The binder covers a patch of bacterial S-adenosylmethionine tRNA ribosyltransferase where helices meet loops and a strand. Charged side chains, many of them arginines, share this surface with a tryptophan, a methionine and a loop containing glycine and proline.

Target sequence: MKIDDSMITRAIFALLSQRANDDSICPSDVARVLSADEALWRALMPDIRRVAACLAEADVLRITQGELTLPPNAIGSGPIRLRRGRLMR

The starting design is an 88-residue helical minibinder that meets the target mainly through its first two helices.

Starting sequence: MSARRRRLIRVVRDVVVELYLMSGDNPELLPLAREEAMERLRDRGFPGVTLAEVVGIADDDEILSGLSRRERRFHRRLVREMRRALAQ

Modelled complex:
């Protein structure tokens, strides 16, 4: 079974729904929920970042790095956190 | 060695891999990676973990043998950053 964008999106929502509204997860939390195999979850990281950026563009997620909220079209390198966006149910 | 220490060692190794995937070889990202490493450890069952504790296990063979050559280089740089912050 191949892991697609809808599976990634559902994993993000599931993880955030288990947390307080102002809490965060990292992309690797999402990857590890989707696969226990390290080679597979490493390979998912670019797809997770891309899906998260799309959701942030729609205000479903907010992407942060340290104290800074990143614009979804300018996510550079370095670790990020995924948080509920304004339009996330 | 305690079960808790053994689990911390495994989680530290995982966190190093994750942060290297995001940070690559850019040394300007090391302070951010240090802060994020501690946050991830706190989130994963070690809410009281300190820089000193992480530095104290940093040379454990289970961590080093579980990393690629580039990941080990990143790990060494990250530990140096942690030592620098600890000395502040």
């Amino acid at each position: 079974m191949k892991i697609d964008d809808s599976m990634i999106t559902r994993a993000i929502f599931a993880l955030l729904s288990q947390r307080a509204n102002d809490d965060s997860i990292c992309p690797s939390d999402v990857a590890r929920v989707l696969s226990a195999d390290e080679a597979l979850w490493r390979a998912l990281m670019p797809d997770i970042r891309r899906v998260a950026a799309c959701l942030a563009e729609a205000d479903v997620l907010r992407i942060t790095q340290g104290e800074l909220t990143l614009p979804p079209n300018a996510i550079g390198s370095g670790p990020i956190r995924l948080r509920r966006g304004r339009l996330m149910r | 060695m305690s079960a808790r220490r053994r689990r911390l060692i495994r989680v530290v190794r995982d966190v190093v891999v994750e942060l290297y995937l995001m940070s690559g070889d850019n040394p300007e990202l090391l302070p951010l990676a240090r802060e994020e490493a501690m946050e991830r450890l706190r989130d994963r069952g070690f809410p009281g973990v300190t820089l000193a504790e992480v530095v104290g296990i940093a040379d454990d063979d289970e961590i080093l043998s579980g990393l690629s050559r580039r990941e080990r280089r990143f790990h060494r740089r990250l530990v140096r950053e942690m030592r620098r912050a600890l000395a502040q």

All structures and binding effects described here are predicted by computation, and none has been measured. Each trial makes a swap in the baseline, the best design so far, and is compared with it. Swaps are always in the binder.

## Trial 1: L32→Y

Binder L32, in the second helix, rests against target Q65 and P79. With tyrosine here, the design underperforms the baseline in silico by a wide margin. Y32 keeps Q65 but loses P79, and binder R44 loses its hydrogen bond to target S28. The larger ring probably fits poorly where leucine meets the proline, and L32 stays.

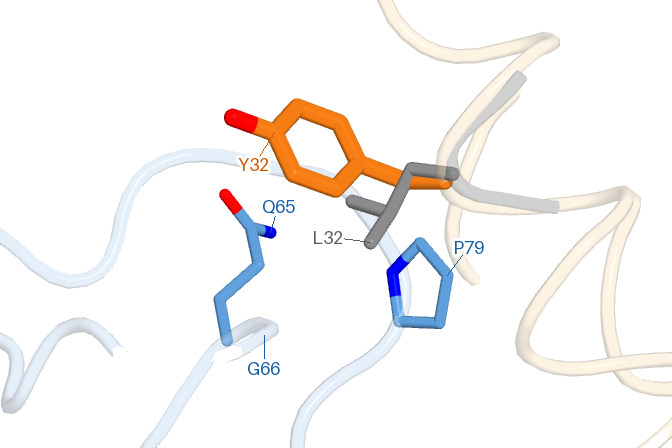
L32→Y beside target Q65, G66 and P79, with the old side chain in gray, the new one in orange and target residues in blue. Each close-up shows one of several predicted models, with close polar atoms joined by dashes; the text goes by what most predictions agree on, which may be fewer bonds.

## Trial 2: E39→I

Binder E39, also in the second helix, only grazes target R81. The isoleucine variant outperforms the baseline in silico, and the swap is carried forward. I39 makes just as little contact, but binder D43 trades its salt bridge with target R81 for one with R19, coming near target D29. Binder E18 and R44 lose their hydrogen bonds to target S28. These mixed changes do not clearly explain the gain.

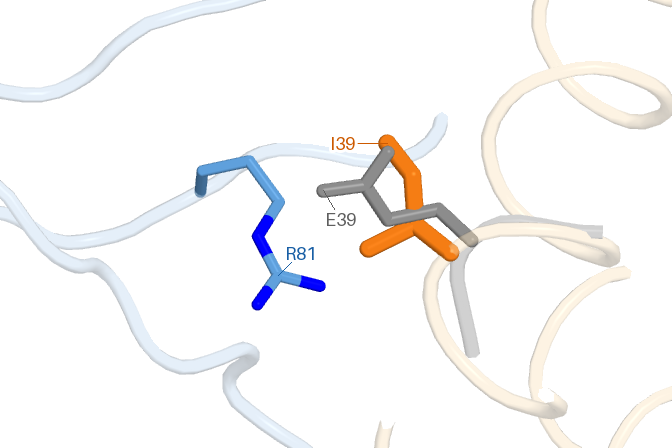
E39→I beside target R81.

## Trial 3: M22→E

In the first helix, binder M22 lies against target P27, M45, R49, G78 and P79, and its backbone hydrogen-bonds to that of G78. Glutamate outperforms methionine in silico, so the baseline now carries both I39 and E22.

E22 keeps the backbone bond and the contacts with M45 and P79, and forms a salt bridge with R49. Binder E18 and R44 also regain their hydrogen bonds to target S28. Pairing with the arginine's positive charge appears to be worth more than the packing given up.

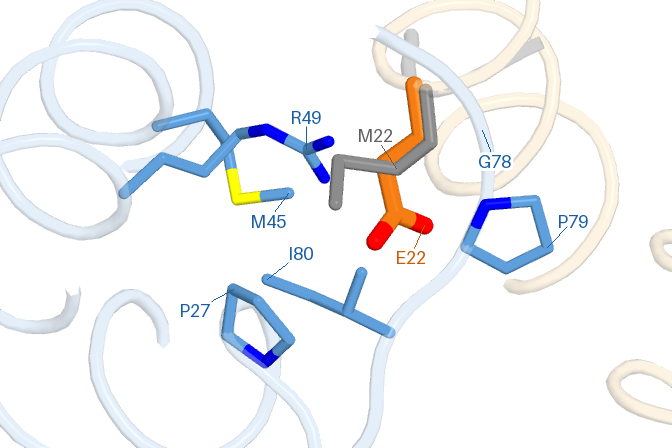
M22→E among target P27, M45, R49, G78 and P79.

## Trial 4: E18→L

Binder E18, in the first helix, touches target S28 and W41, hydrogen-bonds to S28 and forms a salt bridge with R32. In silico, the leucine variant underperforms. L18 lies against target S28, W41 and M45, but its nonpolar side chain can make neither polar bond, and binder R40 loses its own bond to S28. The added packing seems a poor substitute for glutamate's well-placed carboxylate.

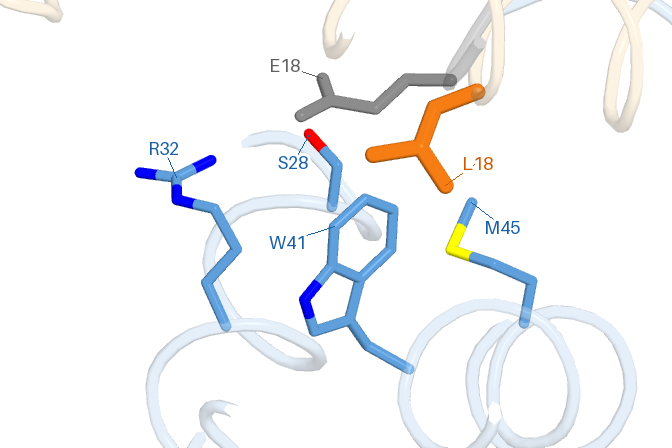
E18→L with target S28, R32, W41 and M45.

## Trial 5: R44→T

From the second helix, binder R44 hydrogen-bonds to target S28 and pairs with D29, while sitting near the like charge of R32. The swap to threonine underperforms the baseline in silico. T44 has no stable contact with the target, and a salt bridge that the baseline makes between binder D14 and target R32 disappears. Threonine probably lacks both the reach and the charge for this site.

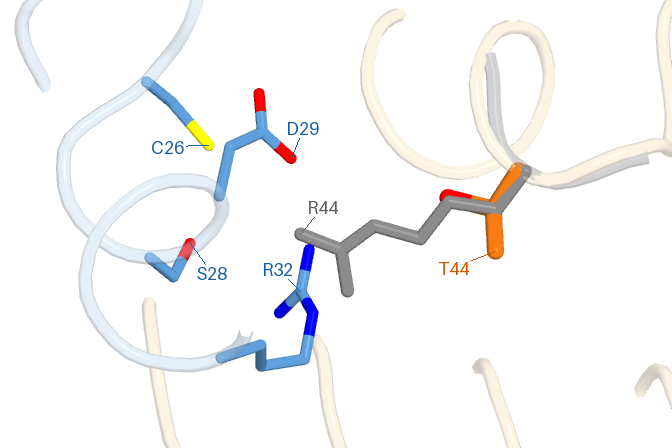
R44→T near target S28, D29 and R32.

## Trial 6: E22→I

Binder E22 pairs with target R49, touches M45 and P79, and bonds to the backbone of G78. Isoleucine underperforms it heavily in silico. I22 retains the backbone bond and lies against G78 and P79, but loses R49 and M45. The links from binder D14 to target R32 and from binder R44 to target S28 also go. Leaving R49 without a polar partner is a likely cost.

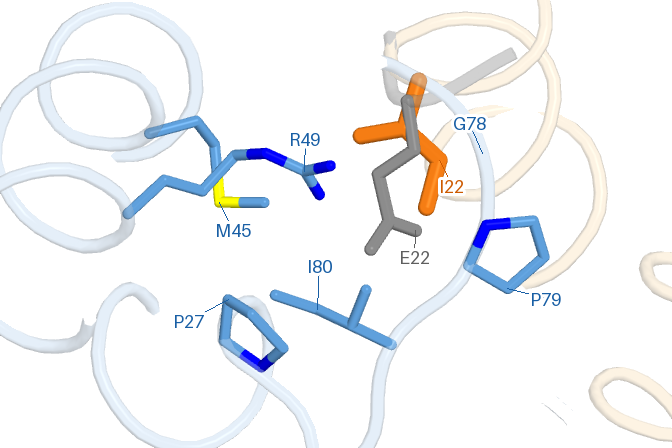
E22→I with target M45, R49, G78 and P79.

## Trial 7: R44→Q

Glutamine, polar but uncharged, replaces the binder arginine that engages target S28 and D29. The resulting design underperforms in silico. Q44 merely brushes target R32, and binder D14 again parts from that residue. The ability to donate hydrogen bonds apparently falls short without arginine's length and positive charge.

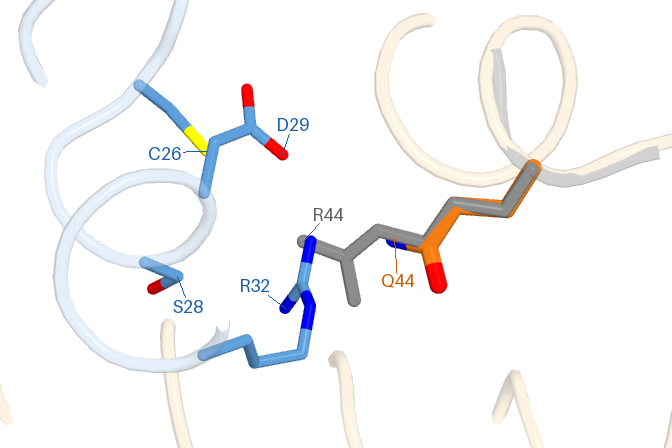
R44→Q beside target S28, D29 and R32.

## Trial 8: R44→E

This swap reverses the charge of binder R44, which bonds to target S28 and lies near both acidic D29 and basic R32. Glutamate underperforms arginine in silico. E44 gains a salt bridge with R32, but sits near the like charge of D29, while binder D14 loses its bridge to R32. Together, the swaps at this position suggest that engaging S28 and D29 matters more than avoiding repulsion from R32.

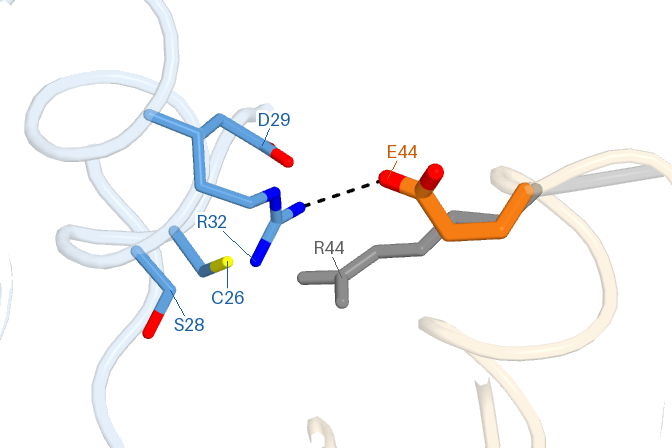
R44→E with target S28, D29 and R32.

## Trial 9: E36→L

Binder E36, in the second helix, leans on target P79 and forms a salt bridge with R81. With leucine, the design greatly underperforms the baseline in silico. The variant cannot be placed on the target with confidence, so its contacts are unknown. Leucine cannot pair with R81, which offers a plausible but unconfirmed explanation.

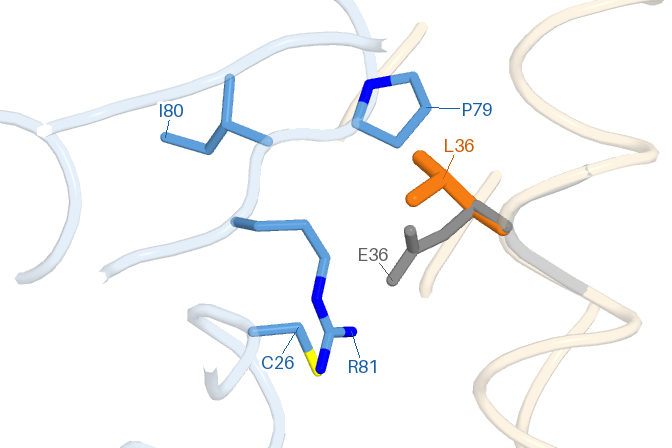
E36→L laid onto the baseline's pose, with target C26, P79, I80 and R81.

## Trial 10: D14→N

In the first helix, binder D14 touches and pairs with target R32, close to the like charge of E38. Asparagine performs about the same in silico, and the baseline keeps D14. N14 only skims target E38 and W41. Removing the charge may give up an attraction and a repulsion of similar size, or neither may matter much.

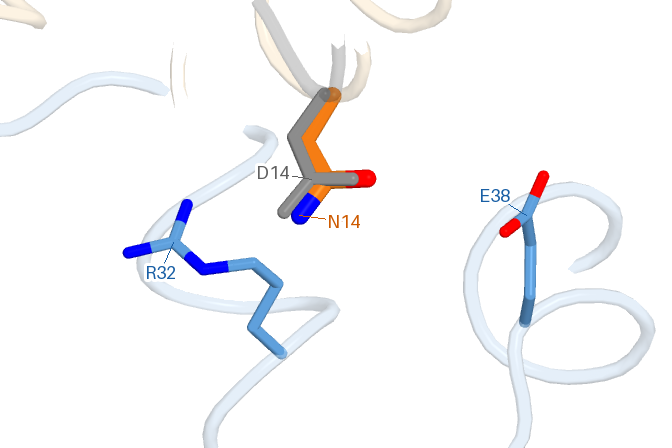
D14→N near target R32 and E38.

## Trial 11: L19→W

Binder L19, in the first helix, sits against target P79. The tryptophan variant underperforms severely in silico. W19 finds no lasting contact with the target, and binder L29, in the second helix, comes away from target S77 and G78. The bulky ring may disturb how both helices seat against this loop.

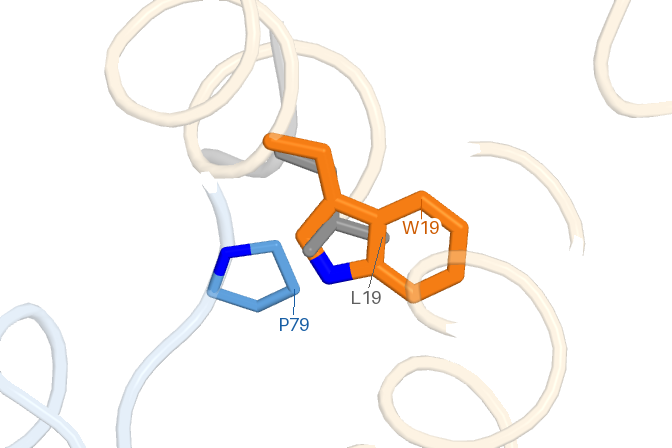
L19→W beside target P79.

## Trial 12: E22→H

Histidine takes the place of binder E22, the partner of target R49 and a neighbor of M45, G78 and P79. In silico, this design underperforms the baseline. H22 touches M45, R49 and G78, keeps the backbone bond and hydrogen-bonds to R49, while binder R44 loses its bond to target S28. A largely neutral hydrogen-bonding group seems to replace the salt bridge only in part, consistent with the larger loss for nonpolar isoleucine.

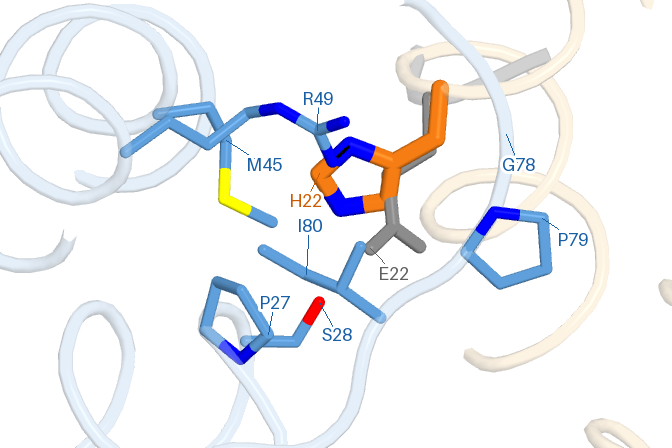
E22→H among target M45, R49, G78 and P79.

## Trial 13: E18→D

Binder E18 contacts target S28, R32 and W41, and aspartate offers the same charge on a side chain one carbon shorter. The variant underperforms by a large margin in silico.

D18 keeps the same kinds of contact, but salt bridges are lost elsewhere, between binder R13 and target E38 and between binder E22 and target R49. One reading is that the helix shifts to let the shorter side chain reach its partners. A chemically conservative swap can thus affect contacts a full helical turn away.

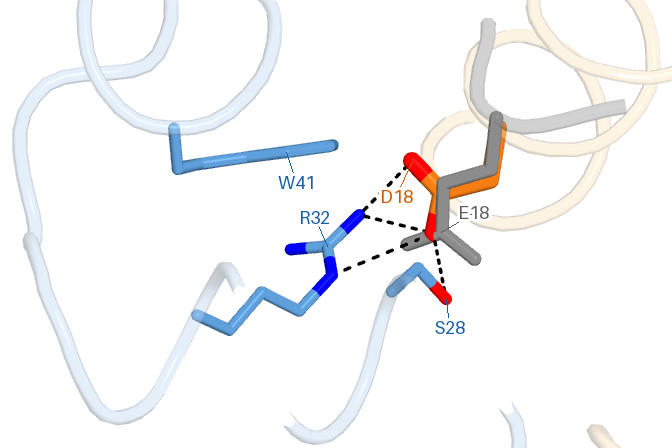
E18→D with target S28, R32 and W41.

## Trial 14: R40→F

Binder R40, in the second helix, lies against target C26 and hydrogen-bonds to S28, near the like charge of R81. Phenylalanine underperforms it in silico. F40 still touches C26, but neither it nor binder R44 bonds to S28. Losing these polar links probably outweighs any relief from repulsion.

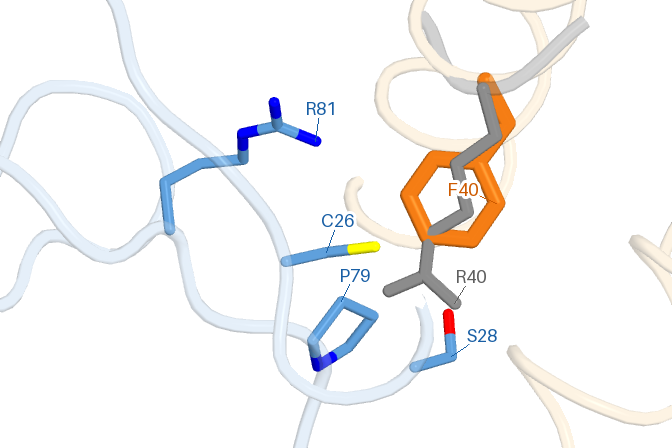
R40→F among target C26, S28, P79 and R81.

## Trial 15: V17→Y

In the first helix, binder V17 nestles against target W41 and R42. The design with tyrosine underperforms the baseline in silico. Y17 keeps both contacts, reaches target E38 and adds a hydrogen bond to R42. However, binder R13 loses its salt bridge with E38, and binder D14 no longer rests on target R32. The ring may win its contacts by crowding out its neighbors.

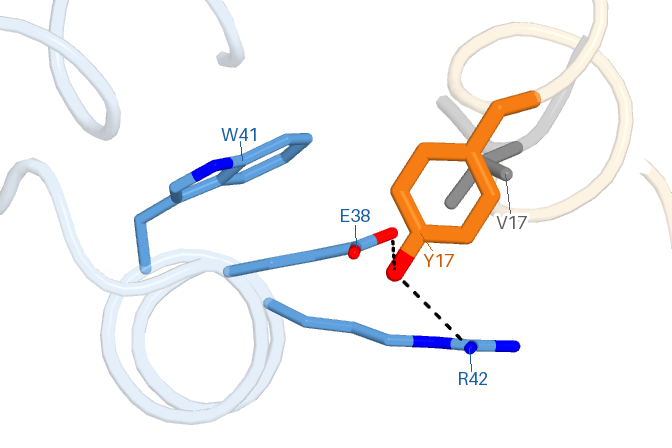
V17→Y beside target E38, W41 and R42.

## Trial 16: S23→A

Binder S23, in the first helix, makes only glancing contact with target G78 and P79. Alanine is roughly level with it in silico, and serine stays. A23 touches the same residues just as lightly, suggesting that the hydroxyl contributes little.

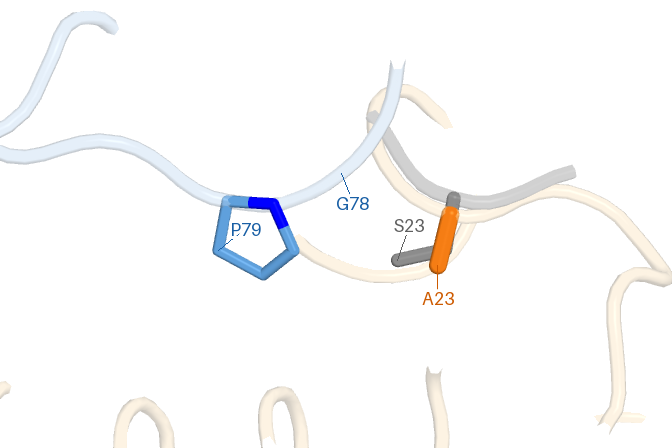
S23→A near target G78 and P79.

## Trial 17: V17→W

Tryptophan replaces binder V17 at its contact with target W41 and R42. This variant underperforms in silico. Like tyrosine, W17 extends to target E38, while binder R13 loses its bridge to that residue and binder D14 loses its packing against target R32. The shared pattern points to bulk as the likely problem.

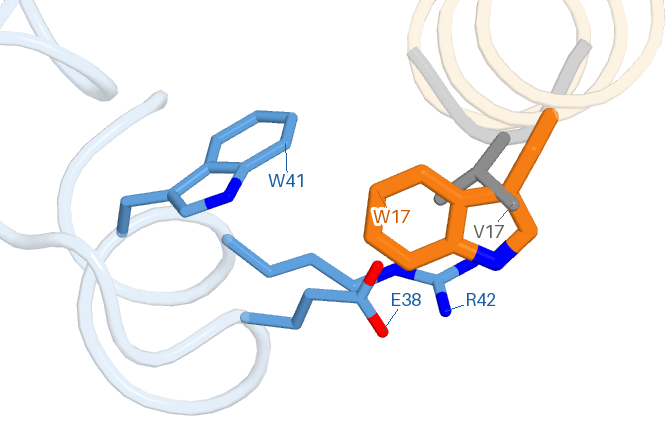
V17→W with target E38, W41 and R42.

## Trial 18: L19→Y

Binder L19, which rests on target P79, is exchanged for tyrosine. In silico, the design underperforms the baseline by far. Y19 still touches P79, yet binder L29 loses target S77 and G78, as it does with tryptophan at position 19. Disturbing that neighboring contact is therefore a likelier common cause than losing P79 itself.

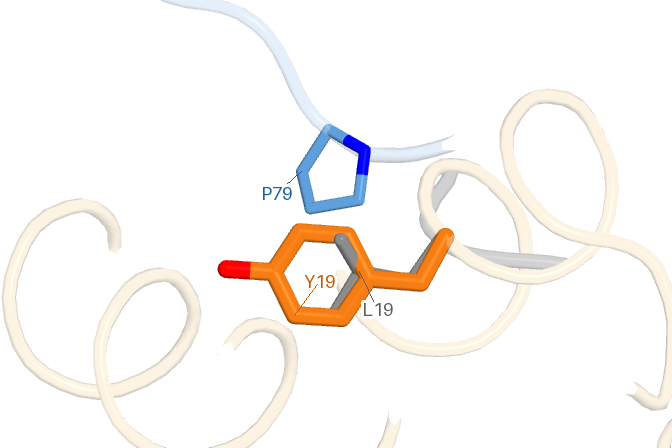
L19→Y beside target P79.

## The final design

The best design carries E39→I + M22→E and outperforms the starting design in silico by a large margin, with a confidently predicted interface.

Final sequence: MSARRRRLIRVVRDVVVELYLESGDNPELLPLAREEAMIRLRDRGFPGVTLAEVVGIADDDEILSGLSRRERRFHRRLVREMRRALAQ

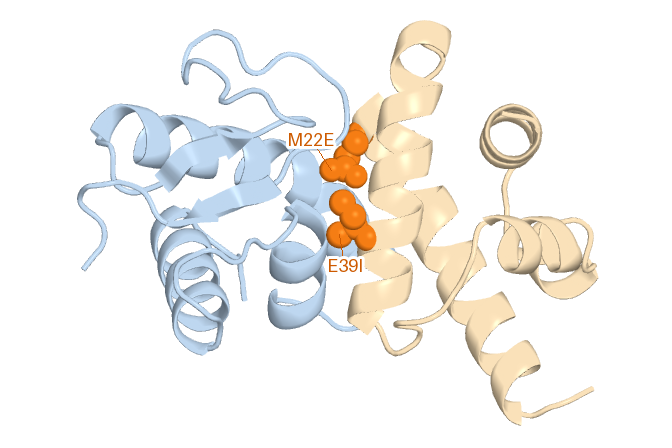
The whole final complex, with the target in pale blue, the binder in pale orange and the side chains from E39→I + M22→E as orange spheres.

## What this target wants from a binder

The predictions favor glutamates facing the target's arginines: binder E18 at R32, E22 at R49 and E36 at R81. Length appears to matter as well as charge, since aspartate is strongly disfavored at position 18. They also favor arginines at binder positions 40 and 44, both bonding to target S28 and the latter pairing with D29, despite nearby like charges.

For nonpolar contacts, the predictions favor aliphatic side chains: binder L19 and L32 against target P79, and binder V17 against target W41 and R42. Large aromatic rings are best avoided at these positions, even where they add contacts. Isoleucine is preferred to glutamate at binder position 39 for reasons the contacts leave unclear, while positions 14 and 23 tolerate asparagine and alanine, respectively. Overall, predicted binding benefits from matching the target's charges at the proper reach while leaving room for neighboring contacts.